Designing a minibinder against a GspG domain protein

The target is the type II secretion system protein GspG C-terminal domain-containing protein from Candidatus Amesbacteria.

Target sequence: MSIIGVLAGSTVLISISTNLQRGRDTKRKADLTAIQSALEIYRSDIGAYPAGTGTLSPTYMGTVPTDPKTKQAYAFTPAGTAYILCATLENPAGAYCVSNP

Starting binder: SFKEDALDFAKLLARMEKAAKDEELRRDLAGIRKKMEKLANMSPDDPEAVDRQIDIMDELFEVILKNPGELEPFTEELKKAFKKGDKAQ

In silico complex, binder last:
């Protein structure tokens, strides 16, 4: 394997890693949107947001999605008629948070 | 289509499996290929299908990292496959 072949291989691995990170981040954002929709239906029925997103299943969504890499529930902080729901993104790294309307 | 893309990816995995010289690599690739074939038969509306696709792609990446140089002939096809999978999400 030549030095040029090794460098080209490393570039492809970086490209693959970047695509995987972006794919997981896209799912994370889509998951938060789906959870928000279920939260609004829940609030409409109950009058407040639930104590945790696990309460949304099965009535308001069949399965509550989890982070595609860690398999953990997204961070959810309810406060009566408000909430913050966050995912940890990979590219760029950082918190991505959404809240009640 | 979702099924056509998954089966095309499985065909790439089968070619990599056939070319692999290391027995552990062959077993790893065969396992991933079978999971991809199973994914191809899932409904695209199944909420679990996206999770399974991500898991399969992550597993394949780990196999590539464990076997530096072994899969070099497939480098560009792999790059395209991972990019296509990203967009299908």
């Amino acid at each position: 394997m030549s030095i040029i072949g090794v460098l080209a291989g490393s570039t492809v691995l970086i490209s693959i890693s970047t695509n995987l990170q972006r794919g997981r981040d896209t799912k994370r954002k889509a998951d938060l949107t789906a959870i928000q929709s279920a939260l609004e239906i829940y609030r409409s029925d109950i009058g407040a947001y639930p104590a945790g997103t696990g309460t949304l299943s099965p009535t308001y969504m069949g399965t509550v999605p989890t982070d595609p890499k860690t398999k953990q529930a997204y961070a959810f902080t309810p406060a009566g008629t408000a909430y913050i729901l966050c995912a940890t993104l990979e590219n760029p790294a950082g918190a991505y948070c959404v809240s009640n309307p | 289509s979702f099924k056509e893309d998954a089966l095309d990816f499985a065909k790439l995995l089968a070619r990599m499996e056939k070319a692999a010289k290391d027995e552990e690599l062959r077993r790893d690739l065969a396992g991933i290929r079978k999971k991809m074939e199973k994914l191809a038969n899932m409904s695209p509306d199944d909420p679990e299908a996206v999770d399974r696709q991500i898991d399969i792609m992550d597993e394949l990446f780990e196999v590539i990292l464990k076997n530096p140089g072994e899969l070099e002939p497939f480098t560009e096809e792999l790059k395209k496959a991972f990019k296509k999978g990203d967009k299908a999400q």

All structures and binding changes described here are computed predictions, not laboratory measurements.

The first step is V50Y/E72Q. Binder Val50, in helix 3, rests against target Lys27, while Glu72, in helix 4, grazes target Met1 and Gly5. Relative to the starting design, the first parent, the pair is likely detrimental to binding. Tyr50 keeps the Lys27 contact and adds a hydrogen bond to the target's Gly23 backbone, and Gln72 only brushes target Leu7. These contacts do not explain the decline.

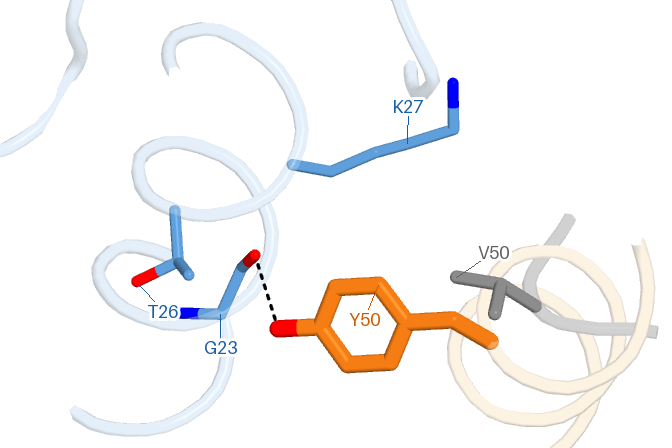
V50Y beside target Gly23, Thr26 and Lys27, with the old side chain gray, the new one orange and target residues blue. Each close-up shows one of several predicted models, with close polar atoms joined by dashes; the text counts only contacts that most of the models share.

Next comes L78N/F82L, in helix 4. Leu78 has no steady target contact, whereas Phe82 lies against target Ile16 and Leu20. The variant's affinity is estimated to be far lower than the parent's. No reliable complex emerges. Leucine may cover the nonpolar patch less fully, or polar Asn78 may unsettle the binder's own packing.

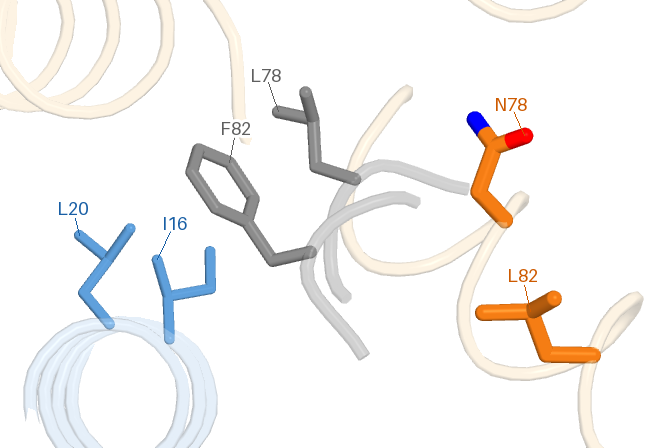
L78N/F82L overlaid on the parent's pose, near target Ile16 and Leu20.

L78F/K83R/D86G again changes Leu78, along with Lys83, which skims target Asn19, and Asp86, which contacts Asn19 and hydrogen-bonds to the target's Gly23 backbone. This variant is expected to bind much worse. Its placement is uncertain; glycine may loosen helix 4, or Phe78 may crowd its neighbors.

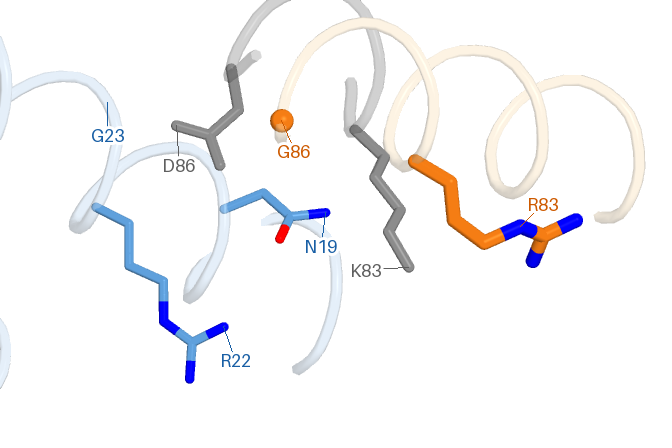
K83R and D86G overlaid on the parent's pose, near target Asn19, Arg22 and Gly23.

A49M/F61A alters helix 3, where Ala49 makes no lasting target contact and Phe61 spans target Ile16, Ser17 and Leu20. Predicted binding deteriorates sharply. No dependable pose remains, plausibly because alanine cannot fill the space left by the ring, although Met49 may contribute.

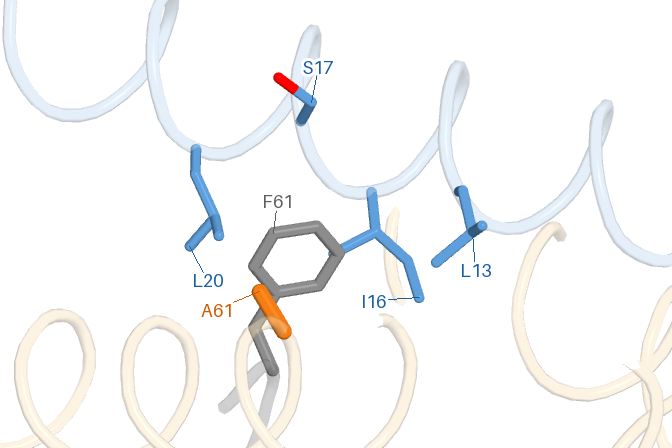
F61A with target Leu13, Ile16, Ser17 and Leu20.

In D58N/T75V/K79P, the residues replaced are Asp58, salt-bridged to target Arg24; Thr75, against target Val12; and Lys79, lightly touching target Val12, Ser15, Ile16 and Asn19. The combination is likely very detrimental to binding. The model cannot place it with confidence. Asparagine removes the bridging charge and proline tends to break a helix, so either could be responsible.

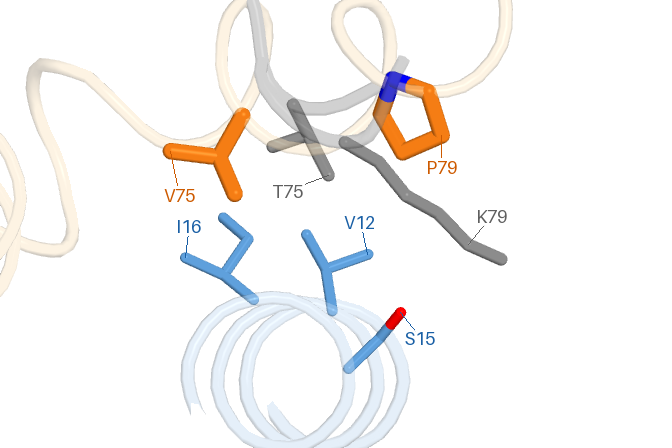
T75V and K79P overlaid on the parent's pose, near target Val12, Ser15 and Ile16.

The following step is I54M/L65H. Ile54 nestles among target Arg24, Lys27 and Pro68, and Leu65 meets target Leu13. Estimated affinity falls far below the parent's. No convincing complex forms, perhaps because methionine is floppier than isoleucine, or because polar histidine is a poor partner for a leucine.

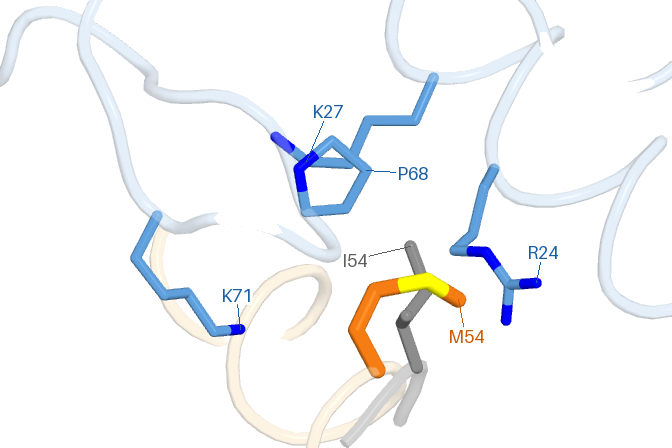
I54M overlaid on the parent's pose, among target Arg24, Lys27, Pro68 and Lys71.

K79R/D86I revisits Lys79, with its glancing contacts, and Asp86, with its hold on target Asn19 and Gly23. The variant is predicted to bind better, and it becomes the parent. Arg79 settles against target Val12 and Ser15, while Ile86 has no steady partner. Closer packing at 79 may explain the gain, and the Asp86 hydrogen bond appears dispensable.

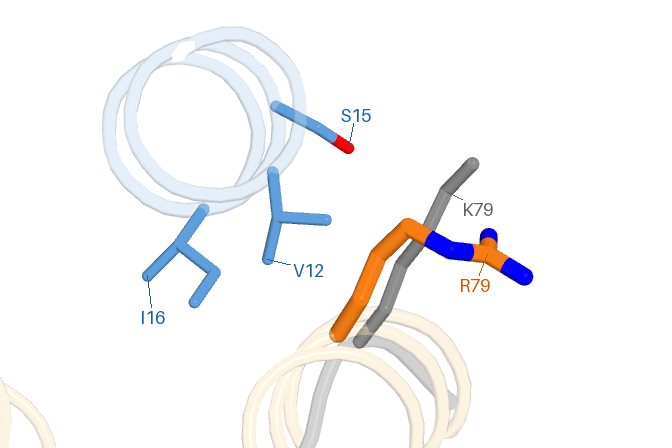
K79R with target Val12, Ser15 and Ile16.

E72K/T75F/R79E changes three helix 4 residues: Glu72 grazes target Gly5, Thr75 meets Val12, and Arg79 meets Val12 and Ser15. Predicted binding improves, and all three edits are carried forward. Phe75 covers target Leu13 as well as Val12, Glu79 retains its predecessor's contacts and adds a hydrogen bond to Ser15, and Lys72 makes no stable contact. Greater nonpolar burial and the new bond could both help.

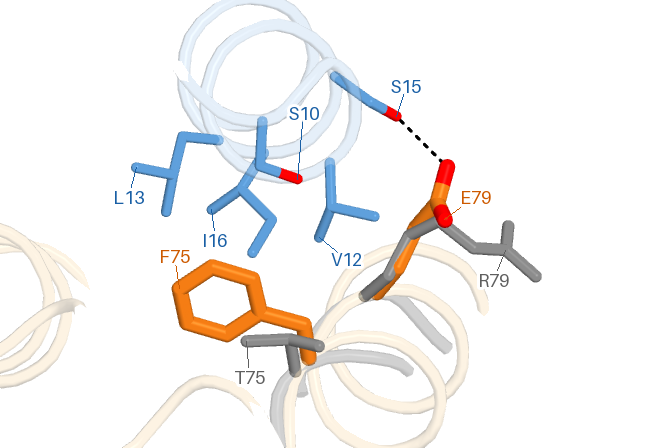
T75F and R79E with target Ser10, Val12, Leu13, Ser15 and Ile16.

E79K/F82L replaces the glutamate bonded to target Ser15 and the ring lying on target Ile16 and Leu20. Relative to the parent, it is likely highly detrimental to binding. The pose becomes unreliable. Since the starting design docks with Lys79, and both F82L variants fail to dock clearly, suspicion falls mainly on Leu82.

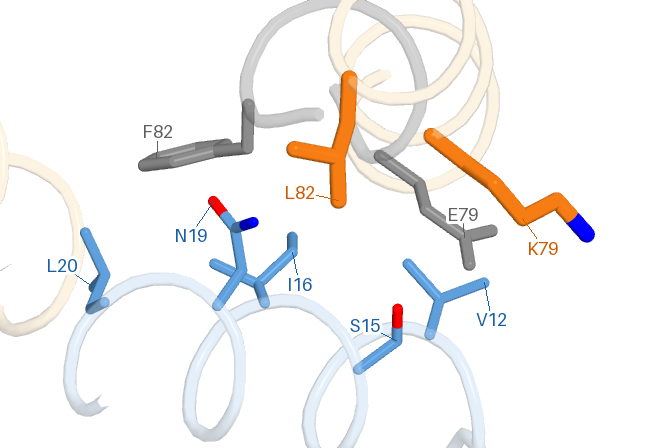
E79K/F82L overlaid on the parent's pose, near target Val12, Ser15, Ile16, Asn19 and Leu20.

In F75V/L78V, the outgoing Phe75 covers target Val12 and Leu13, and Leu78 now just reaches target Ile16. Affinity is estimated to be much lower than the parent's. Val75 keeps Val12 but loses Leu13, and Val78 still brushes Ile16. New contacts from binder Glu79 to Ile16 and from Ile86 to target Asn19 do not compensate. Valine seems too short at 75, though two beta-branched residues may also weaken the helix.

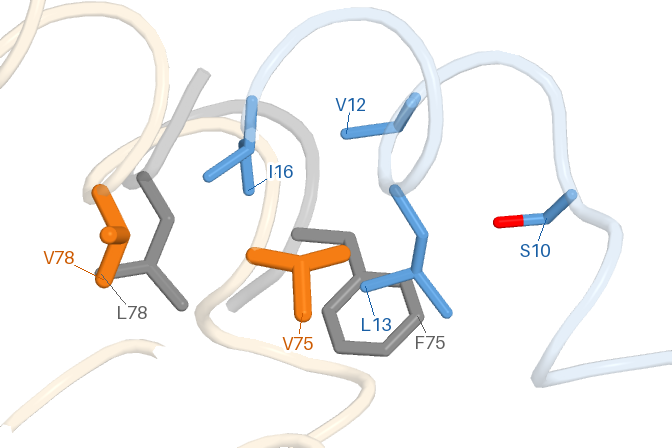
F75V/L78V with target Ser10, Val12, Leu13 and Ile16.

I64Y/F82I changes Ile64, at the fringe of target Leu13, and Phe82, over target Ile16 and Leu20. The variant is predicted to bind far worse. It has no trustworthy pose. Isoleucine, like leucine, may be a poor substitute for a broad ring, but bulky Tyr64 could also be at fault.

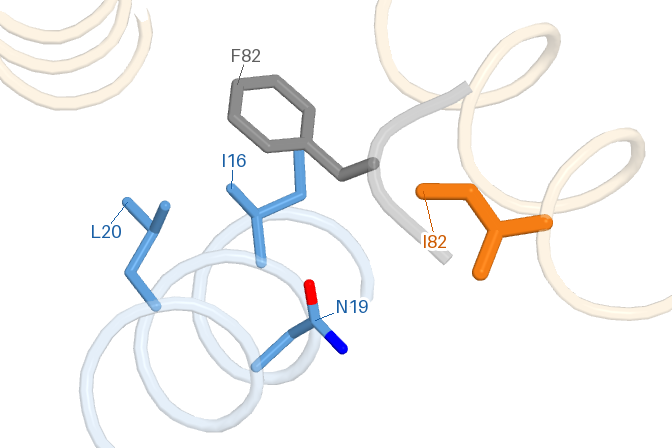
F82I overlaid on the parent's pose, near target Ile16, Asn19 and Leu20.

D58W/F75W puts tryptophan in place of both the partner of target Arg24 and the ring on target Val12 and Leu13. Modelled binding deteriorates greatly. No clear docking is found, which could reflect the missing salt bridge or crowding by either indole.

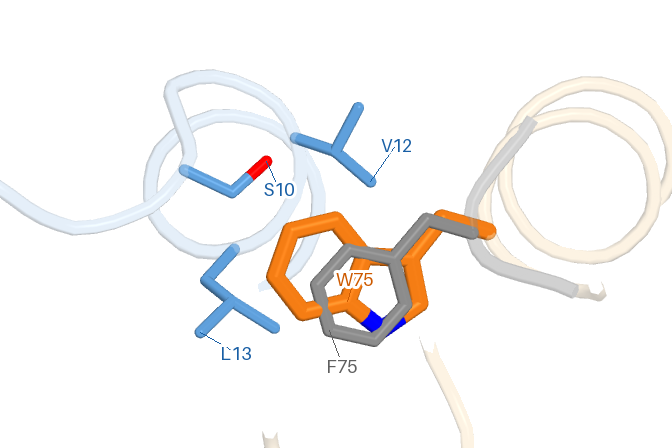
F75W overlaid on the parent's pose, near target Ser10, Val12 and Leu13.

The next step, E79Q/A88H, alters Glu79, which contacts target Val12 and bonds to Ser15, and Ala88, which has no regular target partner. It is likely detrimental to binding. Gln79 preserves the same contacts, hydrogen bond included, and His88 gains none, so the contacts leave the loss unexplained.

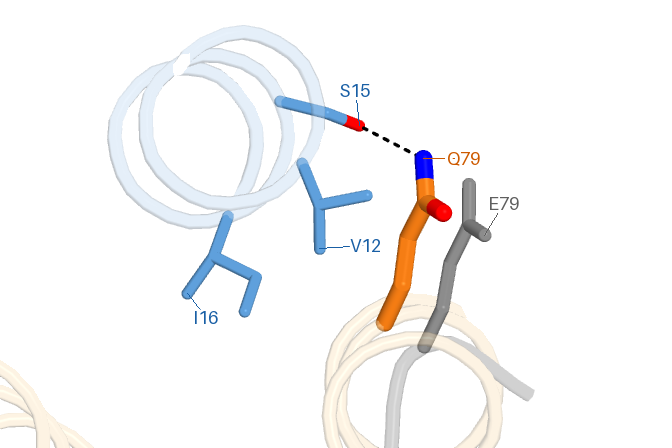
E79Q with target Val12, Ser15 and Ile16.

L65I/L78H changes two leucines that, in this parent, only skim target Leu13 and Ile16, respectively. The estimated affinity is far lower than the parent's. No arrangement is predicted with confidence. Such faint contacts hardly account for this, suggesting that one or both leucines support the binder's fold.

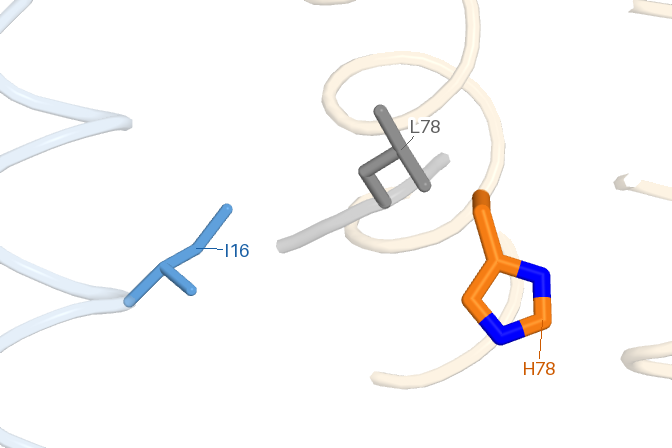
L78H overlaid on the parent's pose, near target Ile16.

I86M/Q89L edits the binder's C-terminal end, where neither Ile86 nor Gln89 steadily touches the target. The variant is expected to bind better, and it is the new parent. Met86 reaches target Asn19, Leu20 and Gly23, and Leu89 also lies against Gly23. Glycine leaves the target's helix surface open, and these nonpolar side chains plausibly cover it together.

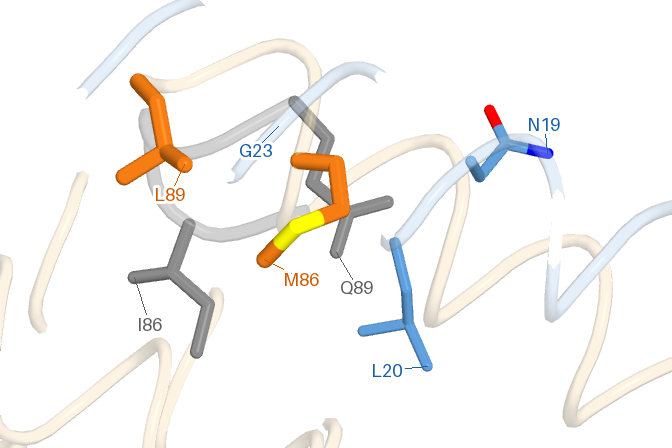
I86M/Q89L with target Asn19, Leu20 and Gly23, the old binder overlaid on the new pose.

D51E/F82W enlarges Asp51, salt-bridged to target Lys27, and Phe82, seated on target Ile16 and Leu20. Predicted binding deteriorates markedly. Glu51 still touches Lys27 but moves its salt bridge to target Lys71. Trp82 keeps both partners, yet binder Met86 loses Leu20 and Leu89 loses target Gly23. The larger ring may pry the end of helix 4 away, though the shifted bridge could also matter.

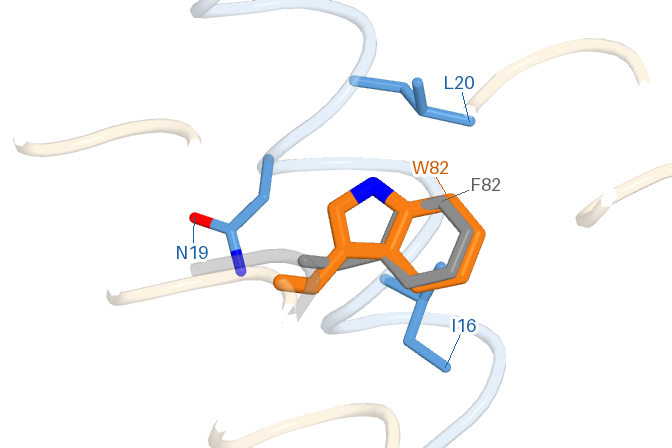
F82W with target Ile16, Asn19 and Leu20.

D58V/E79D replaces the aspartate paired with target Arg24 and shortens the glutamate bonded to target Ser15. The pair is likely very detrimental to binding. No secure pose results. Valine cannot form the salt bridge, and aspartate may fall short of Ser15.

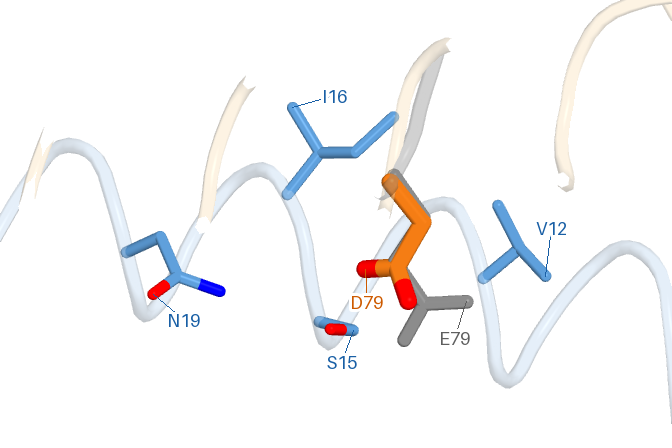
E79D overlaid on the parent's pose, near target Val12, Ser15, Ile16 and Asn19.

The best design overall is the parent produced by I86M/Q89L. It differs from the start by E72K/T75F/K79E/D86M/Q89L and is predicted to bind far better, with a confidently modelled interface.

Final binder: SFKEDALDFAKLLARMEKAAKDEELRRDLAGIRKKMEKLANMSPDDPEAVDRQIDIMDELFEVILKNPGELKPFFEELEKAFKKGMKAL

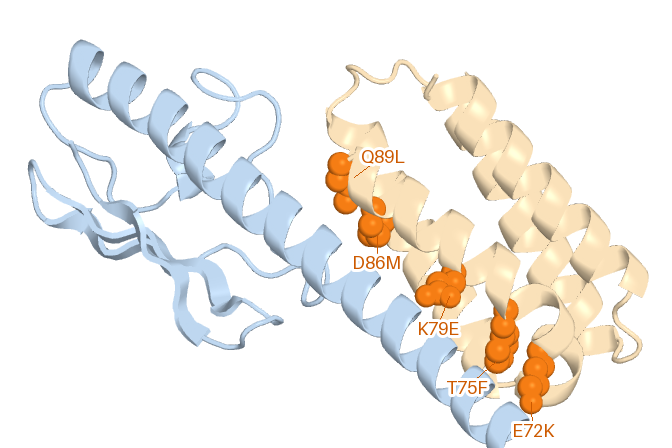
The final complex, with the target pale blue, the binder pale orange and side chains that differ from the start as orange spheres.

The predictions favor a binder that covers the target's nonpolar helical face with helices 3 and 4. Phenylalanine suits three binder positions: 61, over target Ile16, Ser17 and Leu20; 75, over Gly9, Val12 and Leu13; and 82, over Ile16 and Leu20. Glutamate at 79 supplies a hydrogen bond to target Ser15, while methionine at 86 and leucine at 89 extend nonpolar coverage to Gly23. In the final model, binder Lys83 also meets target Asn19, and binder Lys72 touches Met1 and bonds to the Gly5 backbone, contacts it lacks when first introduced.

At the target's basic patch, the favored design keeps aspartates at 51, 55 and 58, paired with Lys27, Lys71 and Arg24, respectively, with binder Val50 and Ile54 packed alongside. Because every step combines edits, individual preferences remain inferences. With that caveat, the predictions argue against shrinking the three phenylalanines, enlarging 75 or 82 to tryptophan, removing the charge at 58, putting proline or glycine in helix 4, and replacing Leu65 or Leu78, however little these two touch the target.